Researcher: The target is ribosome maturation factor RimM from an Acidobacteriota bacterium.

Target sequence: MGHRMTSSDDRLGESAVVGRIARTHGLRGQLVVNPETDFPVDRFKVGAVMDACQAGQHDPVTVSSVRFHQGRPILALEGISTIEAAESLIGAELRVPLTALQELPSGMFYHHDLVGCAVQTCDGTPVGSVAAVQGAADGSVLVVRTSTGEILVPLAAEICRRVDPETRTIEIAPPDGLLELNVTKRSRSGR

Starting minibinder sequence: MYREFYVDGKMVLRMELDDDGKIRFFFNERAELSESDREELGRWLGKNMNIFFRMRREILRRRAQ

The two are predicted to dock like this:
């Protein structure tokens, strides 16, 4: 007869890991996290609720403060204010429900999905291809390789009017002067 | 409003946002940029574009009232 799932499906706790607690930090029980998400700034923010999971226990935790050091979040968690309490969480997975993954802002793209996309203006004029995505959490740029060098194109909806990872194309509406910003090659004097 | 990026006291890039919400760039073609200058310019540009588009949305919203 067909398989019958018992109470495990009833928990509906299907979830994804977004980070792992690596160690304690500081005197008040802050925690360094190794992120396992392409969107760490969006995931690790004040008020975020996640499950801390270890040894079969799943306890909700809430971020009370966050800062980033060398790409890793350093979190304070509500109710965790001593080194001893923080040490008990070393090795825990930080998980969110799969439905919460869908709550990221619409239109956000994994940066690795953009590398290699063909870039063209909205009228179809080819510009180049994405070689890299650079920038800080408060703004990113596409590094677009052209026939004469590399240009910087801000990753903003007002400029990147259509981003289609399935066809690997990006249409841009560049403000006046943007396409002339060739940062890789100074002067076209035989280089 | 405008913002400018300098290297060694020389203007490299100026970005402008006018009262109609139009954004323009002025690039100094003669600027010589090291690899670190290019990376710094990229960070500066990404950050300042987000600022400019937020300001532009306010300009356009006020004009639509």
């Amino acid at each position: 007869m067909g398989h019958r799932m018992t109470s495990s499906d009833d928990r509906l706790g299907e979830s994804a890991v977004v980070g792992r607690i690596a160690r304690t930090h500081g005197l008040r029980g802050q925690l360094v996290v190794n992120p396992e998400t392409d969107f760490p700034v969006d995931r690790f923010k004040v008020g975020a609720v996640m499950d801390a999971c270890q040894a079969g226990q799943h306890d909700p935790v809430t971020v009370s403060s966050v800062r980033f050091h060398q790409g890793r979040p350093i979190l304070a968690l509500e109710g965790i204010s001593t080194i001893e309490a923080a040490e008990s969480l070393i090795g825990a997975e930080l998980r969110v429900p799969l439905t919460a993954l869908q709550e990221l802002p619409s239109g956000m793209f994994y940066h690795h999905d953009l590398v290699g996309c063909a870039v063209q203006t909205c009228d179809g004029t080819p510009v180049g291809s994405v070689a890299a995505v650079q920038g800080a959490a408060d703004g990113s740029v596409l590094v677009v390789r052209t026939s004469t060098g590399e240009i910087l194109v801000p990753l903003a909806a007002e400029i990147c009017r259509r981003v289609d990872p399935e066809t690997r194309t990006i249409e841009i509406a560049p403000p006046d002067g943007l396409l002339e910003l060739n940062v890789t090659k100074r002067s076209r004097s035989g280089r | 409003m405008y913002r400018e990026f300098y290297v060694d006291g020389k203007m490299v890039l100026r970005m402008e946002l006018d009262d109609d919400g139009k954004i323009r760039f002025f690039f100094n073609e003669r600027a010589e940029l090291s690899e670190s200058d290019r990376e710094e310019l990229g960070r500066w540009l990404g950050k300042n574009m987000n600022i400019f588009f937020r300001m532009r949305r306010e300009i356009l919203r006020r004009r639509a009232q």

Modeller: Every structure and effect described here is a computed prediction rather than a measurement.

Researcher: What is the verdict on L45R in the binder?

Modeller: Strongly detrimental, by prediction. The binder's helix residue Leu45 rests against the target's Val141, Leu152 and Pro154. With arginine, the binder has no reliable placement, probably because this hydrophobic patch cannot accommodate a charge. Leu45 stays.

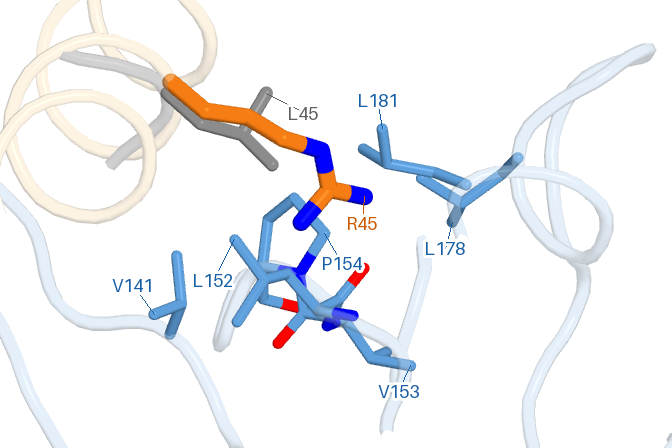
L45R overlaid on the earlier pose, with the old side chain gray, the new one orange and target residues, including Val141, Leu152 and Pro154, blue. Each close-up shows one of several predicted models, with close polar atoms joined by dashes; the text follows the consensus of the predictions, so the two can differ.

Researcher: Does G42A compromise predicted binding relative to the best design so far?

Modeller: No, it improves it. Gly42 in the binder's helix only grazes the target's Val141 and Leu152, whereas alanine sits against the target's Gln134. The binder's Arg43 also gains contact with the target's Gly135. The added methyl may fill space and steady the helix. G42A is carried forward.

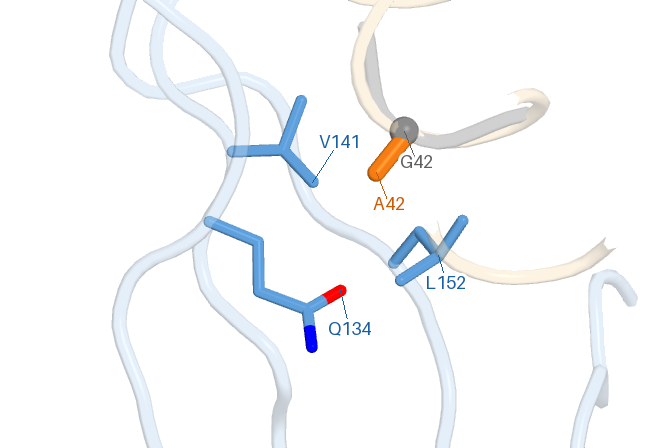
G42A in the new pose, beside target residues Gln134, Val141 and Leu152.

Researcher: If we introduce E29Q, R38L and R54F, should we expect the binder to improve?

Modeller: No, expect a steep decline, with no dependable binding arrangement. Beforehand, the binder's helix residue Arg38 leans on the target's Val183, while its loop residue Glu29 and helix residue Arg54 lack steady partners. Losing Arg38 may matter, but the effects cannot be separated. None is kept.

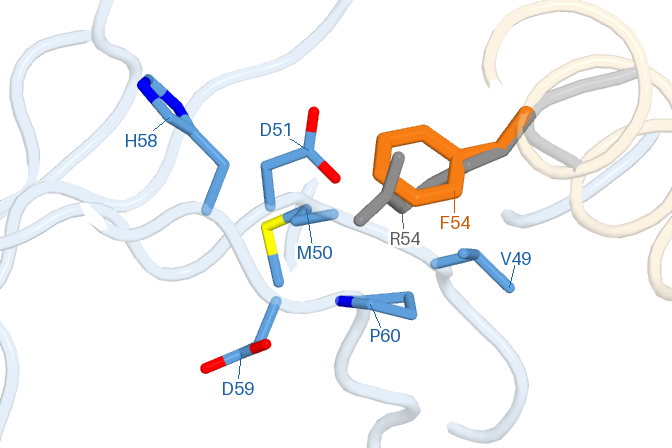
R54F overlaid on the earlier pose, with target residues including Asp51, His58 and Asp59.

Researcher: Does the design with K22H, E29Q and A42N lose or gain predicted affinity?

Modeller: It loses a great deal, and its placement becomes uncertain. It replaces the binder's strand residue Lys22, which forms a salt bridge with the target's Asp176, and Ala42, which meets the target's Gln134. Either could contribute, as could E29Q, so all are dropped.

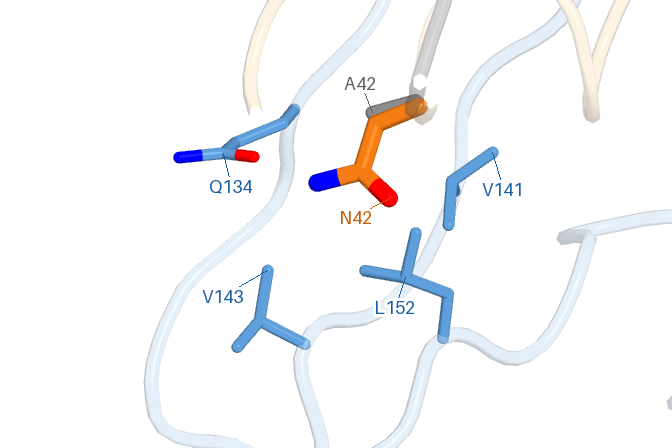
A42N overlaid on the earlier pose, near target residues Gln134, Val141 and Leu152.

Researcher: What is the verdict on G46N?

Modeller: Predicted to be very detrimental. The binder's helix residue Gly46 skims the target's Asp138, Gly139 and Val141. Asparagine presses against the latter two, but the binder's Arg43 loses the target's Gly135. Glycine probably lets the helix lie close, and it stays.

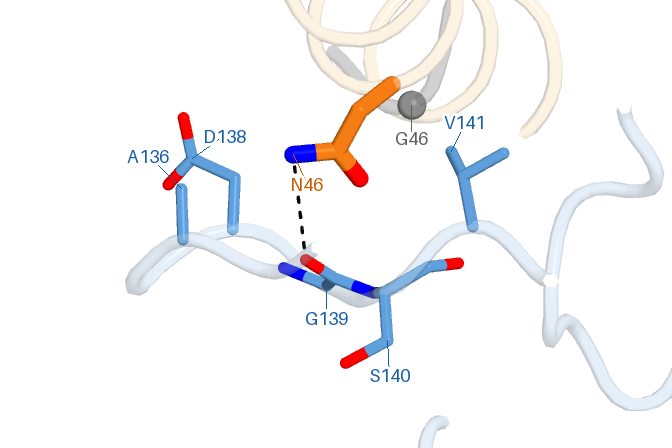
G46N with target residues Asp138, Gly139 and Val141.

Researcher: Does L13Y compromise binding?

Modeller: Yes, severely, according to the prediction. Leu13, on the binder's second strand, touches the target's Leu181. With tyrosine, no trustworthy pose emerges, suggesting that the ring is too bulky here. Leucine is retained.

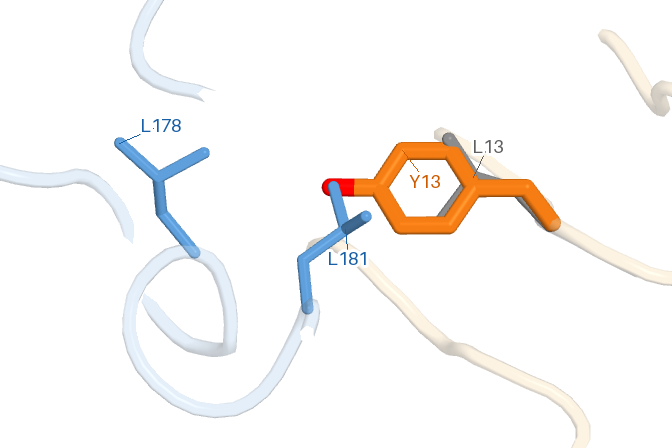
L13Y overlaid on the earlier pose, beside target residues Leu178 and Leu181.

Researcher: Should we expect an improvement from F25K?

Modeller: No, expect a large decline. Phe25, on the binder's third strand, lies against the target's Pro175, Gly177 and Leu178, and shares a backbone hydrogen bond with its Asp176. Lysine leaves the docking unresolved, plausibly because a flexible, charged chain cannot replace the ring's packing. Phe25 stays.

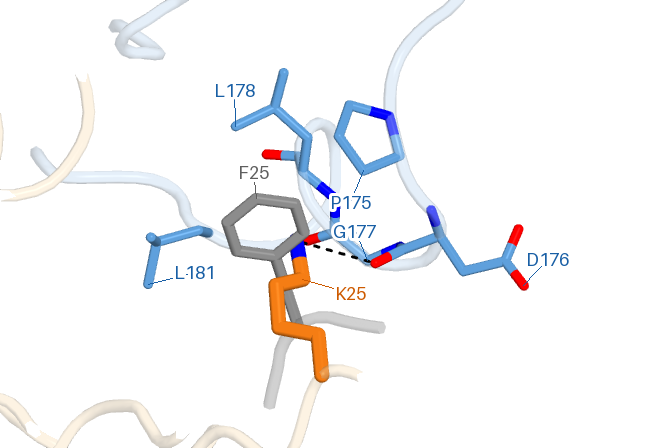
F25K among target residues Pro175, Asp176, Gly177 and Leu178.

Researcher: Does R57P lose or gain affinity relative to the best design so far?

Modeller: Neither, as modelled. The binder's helix residue Arg57 forms a salt bridge with the target's Glu158. Proline makes no lasting contact, but the binder's Arg56 takes over the bridge, which may compensate. The change is not kept.

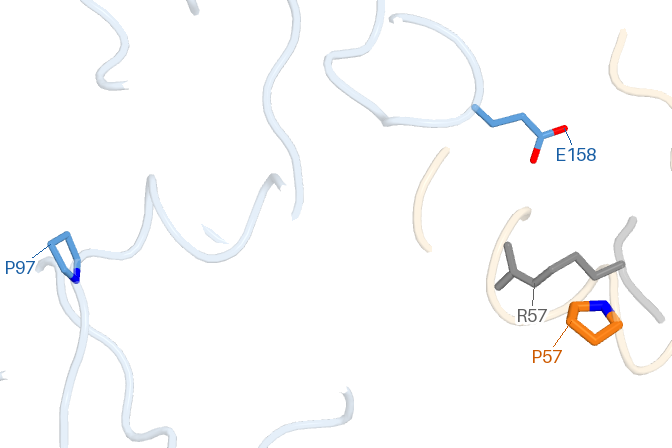
R57P with target residues Pro97 and Glu158.

Researcher: What is the verdict on F25Y?

Modeller: Highly detrimental in the prediction. Tyrosine preserves the contacts of the binder's Phe25 and adds the target's Leu181, so the contacts don't explain the drop. Burying a hydroxyl among nonpolar groups may be costly. Phenylalanine remains.

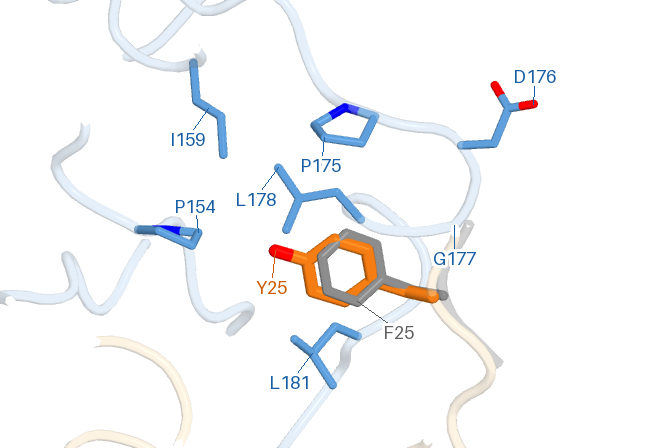
F25Y among target residues including Pro175, Leu178 and Leu181.

Researcher: Does L33V compromise predicted binding?

Modeller: Yes, it does. The binder's loop residue Leu33 reaches the target's Val183, while valine holds no steady contact, presumably because it is shorter. Leu33 stays.

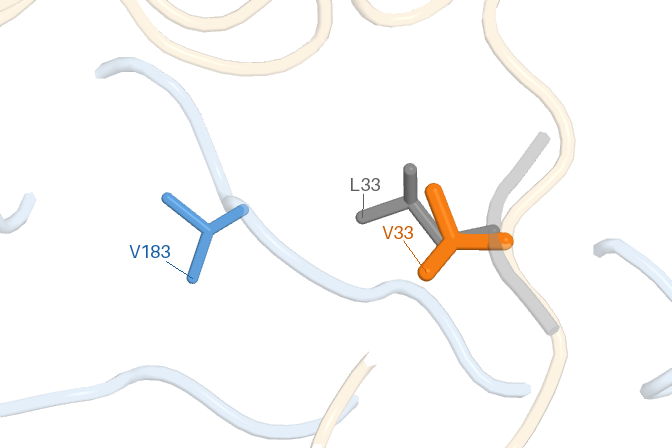
L33V beside target residue Val183.

Researcher: If we introduce L13V, should the binder improve?

Modeller: No, expect no meaningful change. Valine on this binder strand meets the target's Leu181, as leucine does, so a smaller aliphatic side chain seems sufficient. The best design so far keeps leucine.

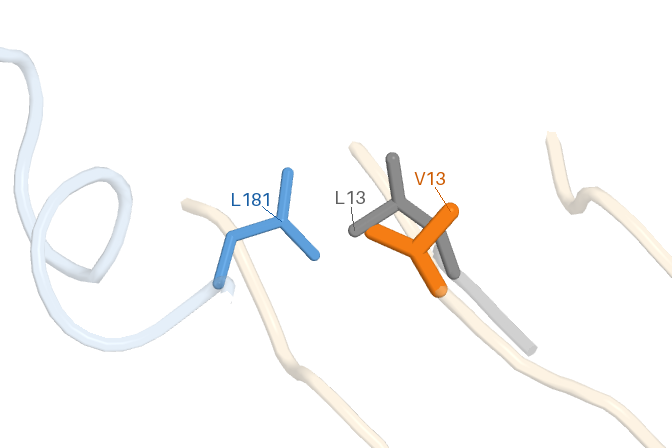
L13V beside target residue Leu181.

Researcher: Does M49A lose or gain affinity?

Modeller: It gains predicted affinity. The binder's helix residue Met49 touches the target's Pro154 and Ile159, while alanine keeps only Pro154. A lost contact doesn't explain a gain, though the smaller side chain might ease crowding. M49A joins G42A in the best design so far.

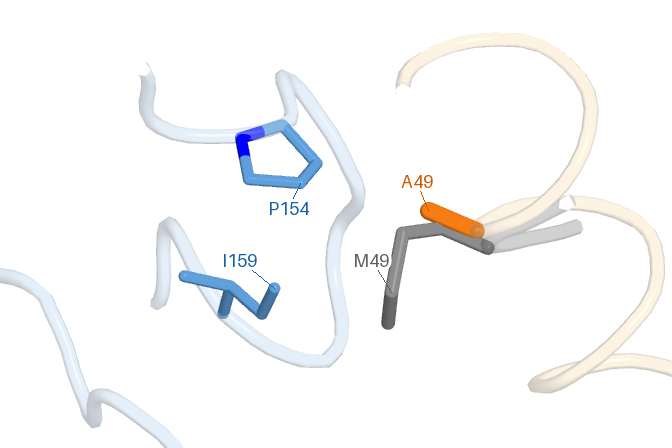
M49A with target residues Pro154 and Ile159.

Researcher: What is the verdict on K47T?

Modeller: Neutral, by prediction. The binder's helix residue Lys47 rests on the target's Asp138. Threonine keeps that contact and adds a hydrogen bond to it, while the binder's Arg43 picks up the target's Ala136. The new bond may merely replace one with water. K47T is not adopted.

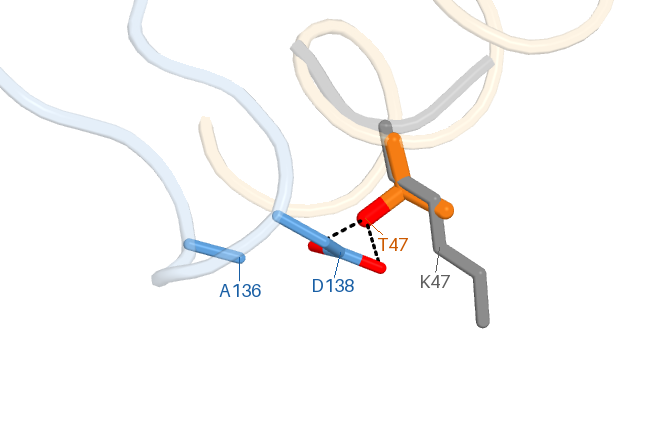
K47T in the new pose, with target residues Ala136 and Asp138.

Researcher: Does R43T compromise predicted binding?

Modeller: No, it roughly matches the best design so far. The binder's helix residue Arg43 lies against the target's Gly135, whereas threonine only brushes Gly135 and Ala136. That packing appears to contribute little by itself. Arg43 stays.

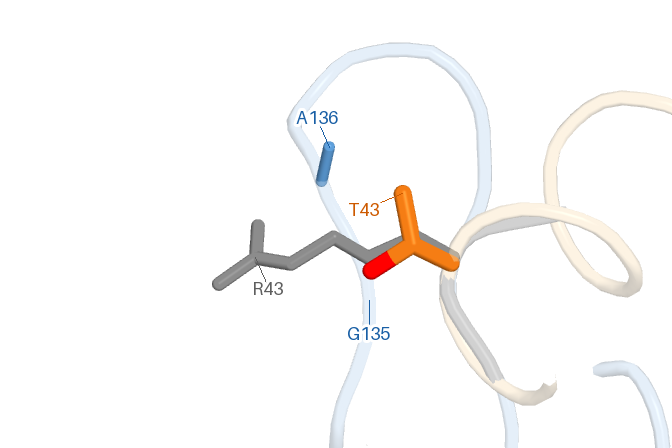
R43T beside target residues Gly135 and Ala136.

Researcher: If we introduce L13E, L41R and F53W, should we expect improvement?

Modeller: No, expect a sharp decline, without a credible pose. Beforehand, the binder's Leu13 meets the target's Leu181. On the binder's helix, Leu41 meets the target's Leu152, and Phe53 covers the target's Ala156, Glu158 and Ile159. Charges at nonpolar contacts or a larger ring could each be responsible. All are discarded.

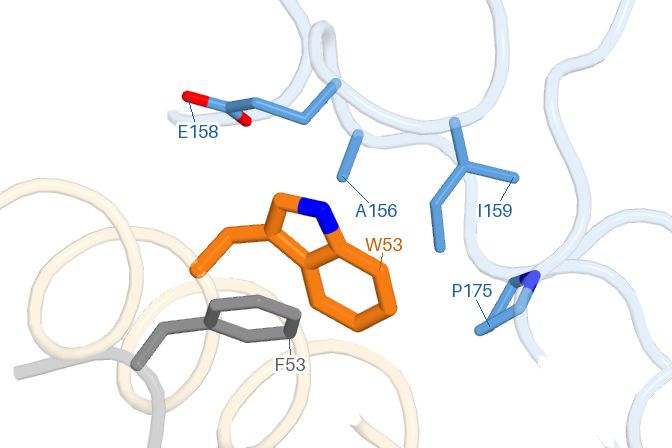
F53W with target residues Ala156, Glu158 and Ile159.

Researcher: Does the design with I23V, K47R and N50R lose or gain affinity?

Modeller: It is predicted to gain. The binder's strand residue Ile23 sits against the target's Pro175, which valine only grazes. On the binder's helix, Arg47 adds a salt bridge to the existing contact with the target's Asp138. The binder's Asn50 hydrogen bonds to that aspartate's backbone, while Arg50 bonds to the backbone of the target's Ala137 and rests against Asp138. Arginines plausibly suit this acidic loop, but no single change can take the credit. All three are carried forward.

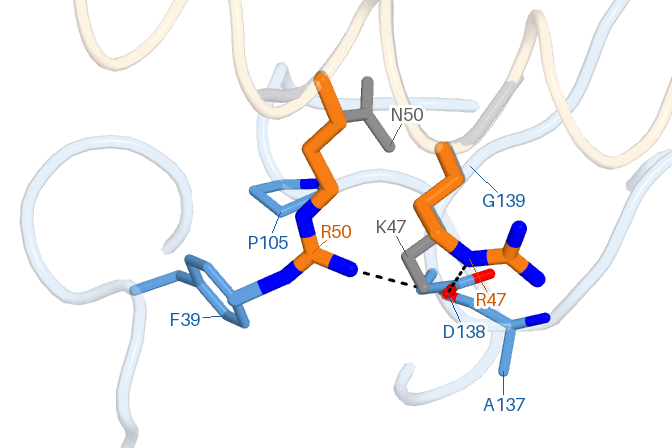
N50R and K47R in the new pose, near target residues Ala137, Asp138 and Gly139.

Researcher: What is the verdict on R30Y?

Modeller: Detrimental, as computed. The binder's loop residue Arg30 lies near the target's Arg186, and tyrosine finds no steady partner. Separating like charges might be expected to help, so the contacts leave this unexplained. Arg30 stays.

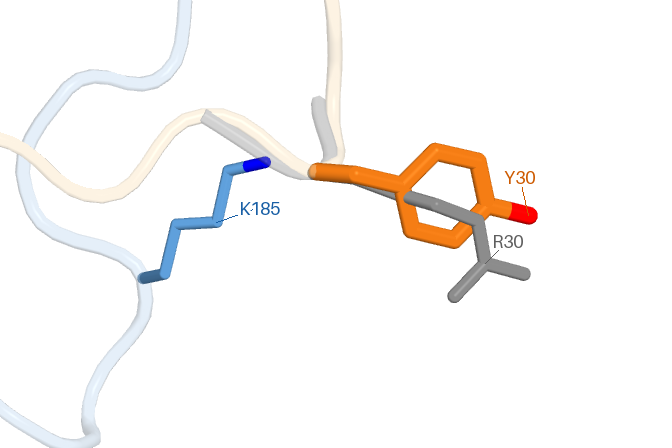
R30Y in the new pose, with target residue Lys185.

Researcher: Which design is best overall?

Modeller: The one carrying I23V, G42A, K47R, M49A and N50R. It is predicted to be far better than the start, with a confidently modelled interface.

Final sequence: MYREFYVDGKMVLRMELDDDGKVRFFFNERAELSESDREELARWLGRNARIFFRMRREILRRRAQ

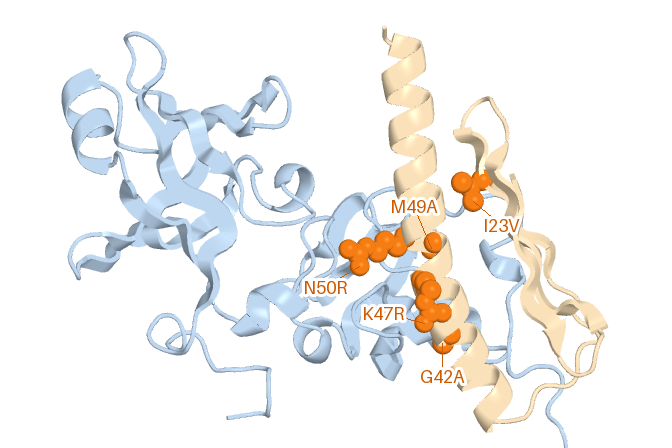
The final complex, with the target pale blue, the binder pale orange and side chains that differ from the start as orange spheres.

Researcher: What does this target want from a binder?

Modeller: The predictions favor a closely fitted nonpolar center. The binder's Leu45 covers the target's Val141, Leu152 and Pro154, and its Phe25 lies along the target's Pro175 to Leu178. Binder position 13 accepts leucine or valine against the target's Leu181, while position 33 prefers leucine against the target's Val183. The binder's Leu41 and Phe53 extend this packing, though neither is changed alone.

Where the binder's helix approaches the target, small side chains fare best, with alanine at 42 and 49 and glycine at 46. Arginines at 47 and 50, facing the target's Asp138 loop, are favored as a set with Val23. Binder positions 43 and 57 appear more forgiving.

The predictions argue against a positive charge at binder positions 25 or 45, tyrosine at 13, 25 or 30, asparagine at 46, and shortening Leu33 to valine.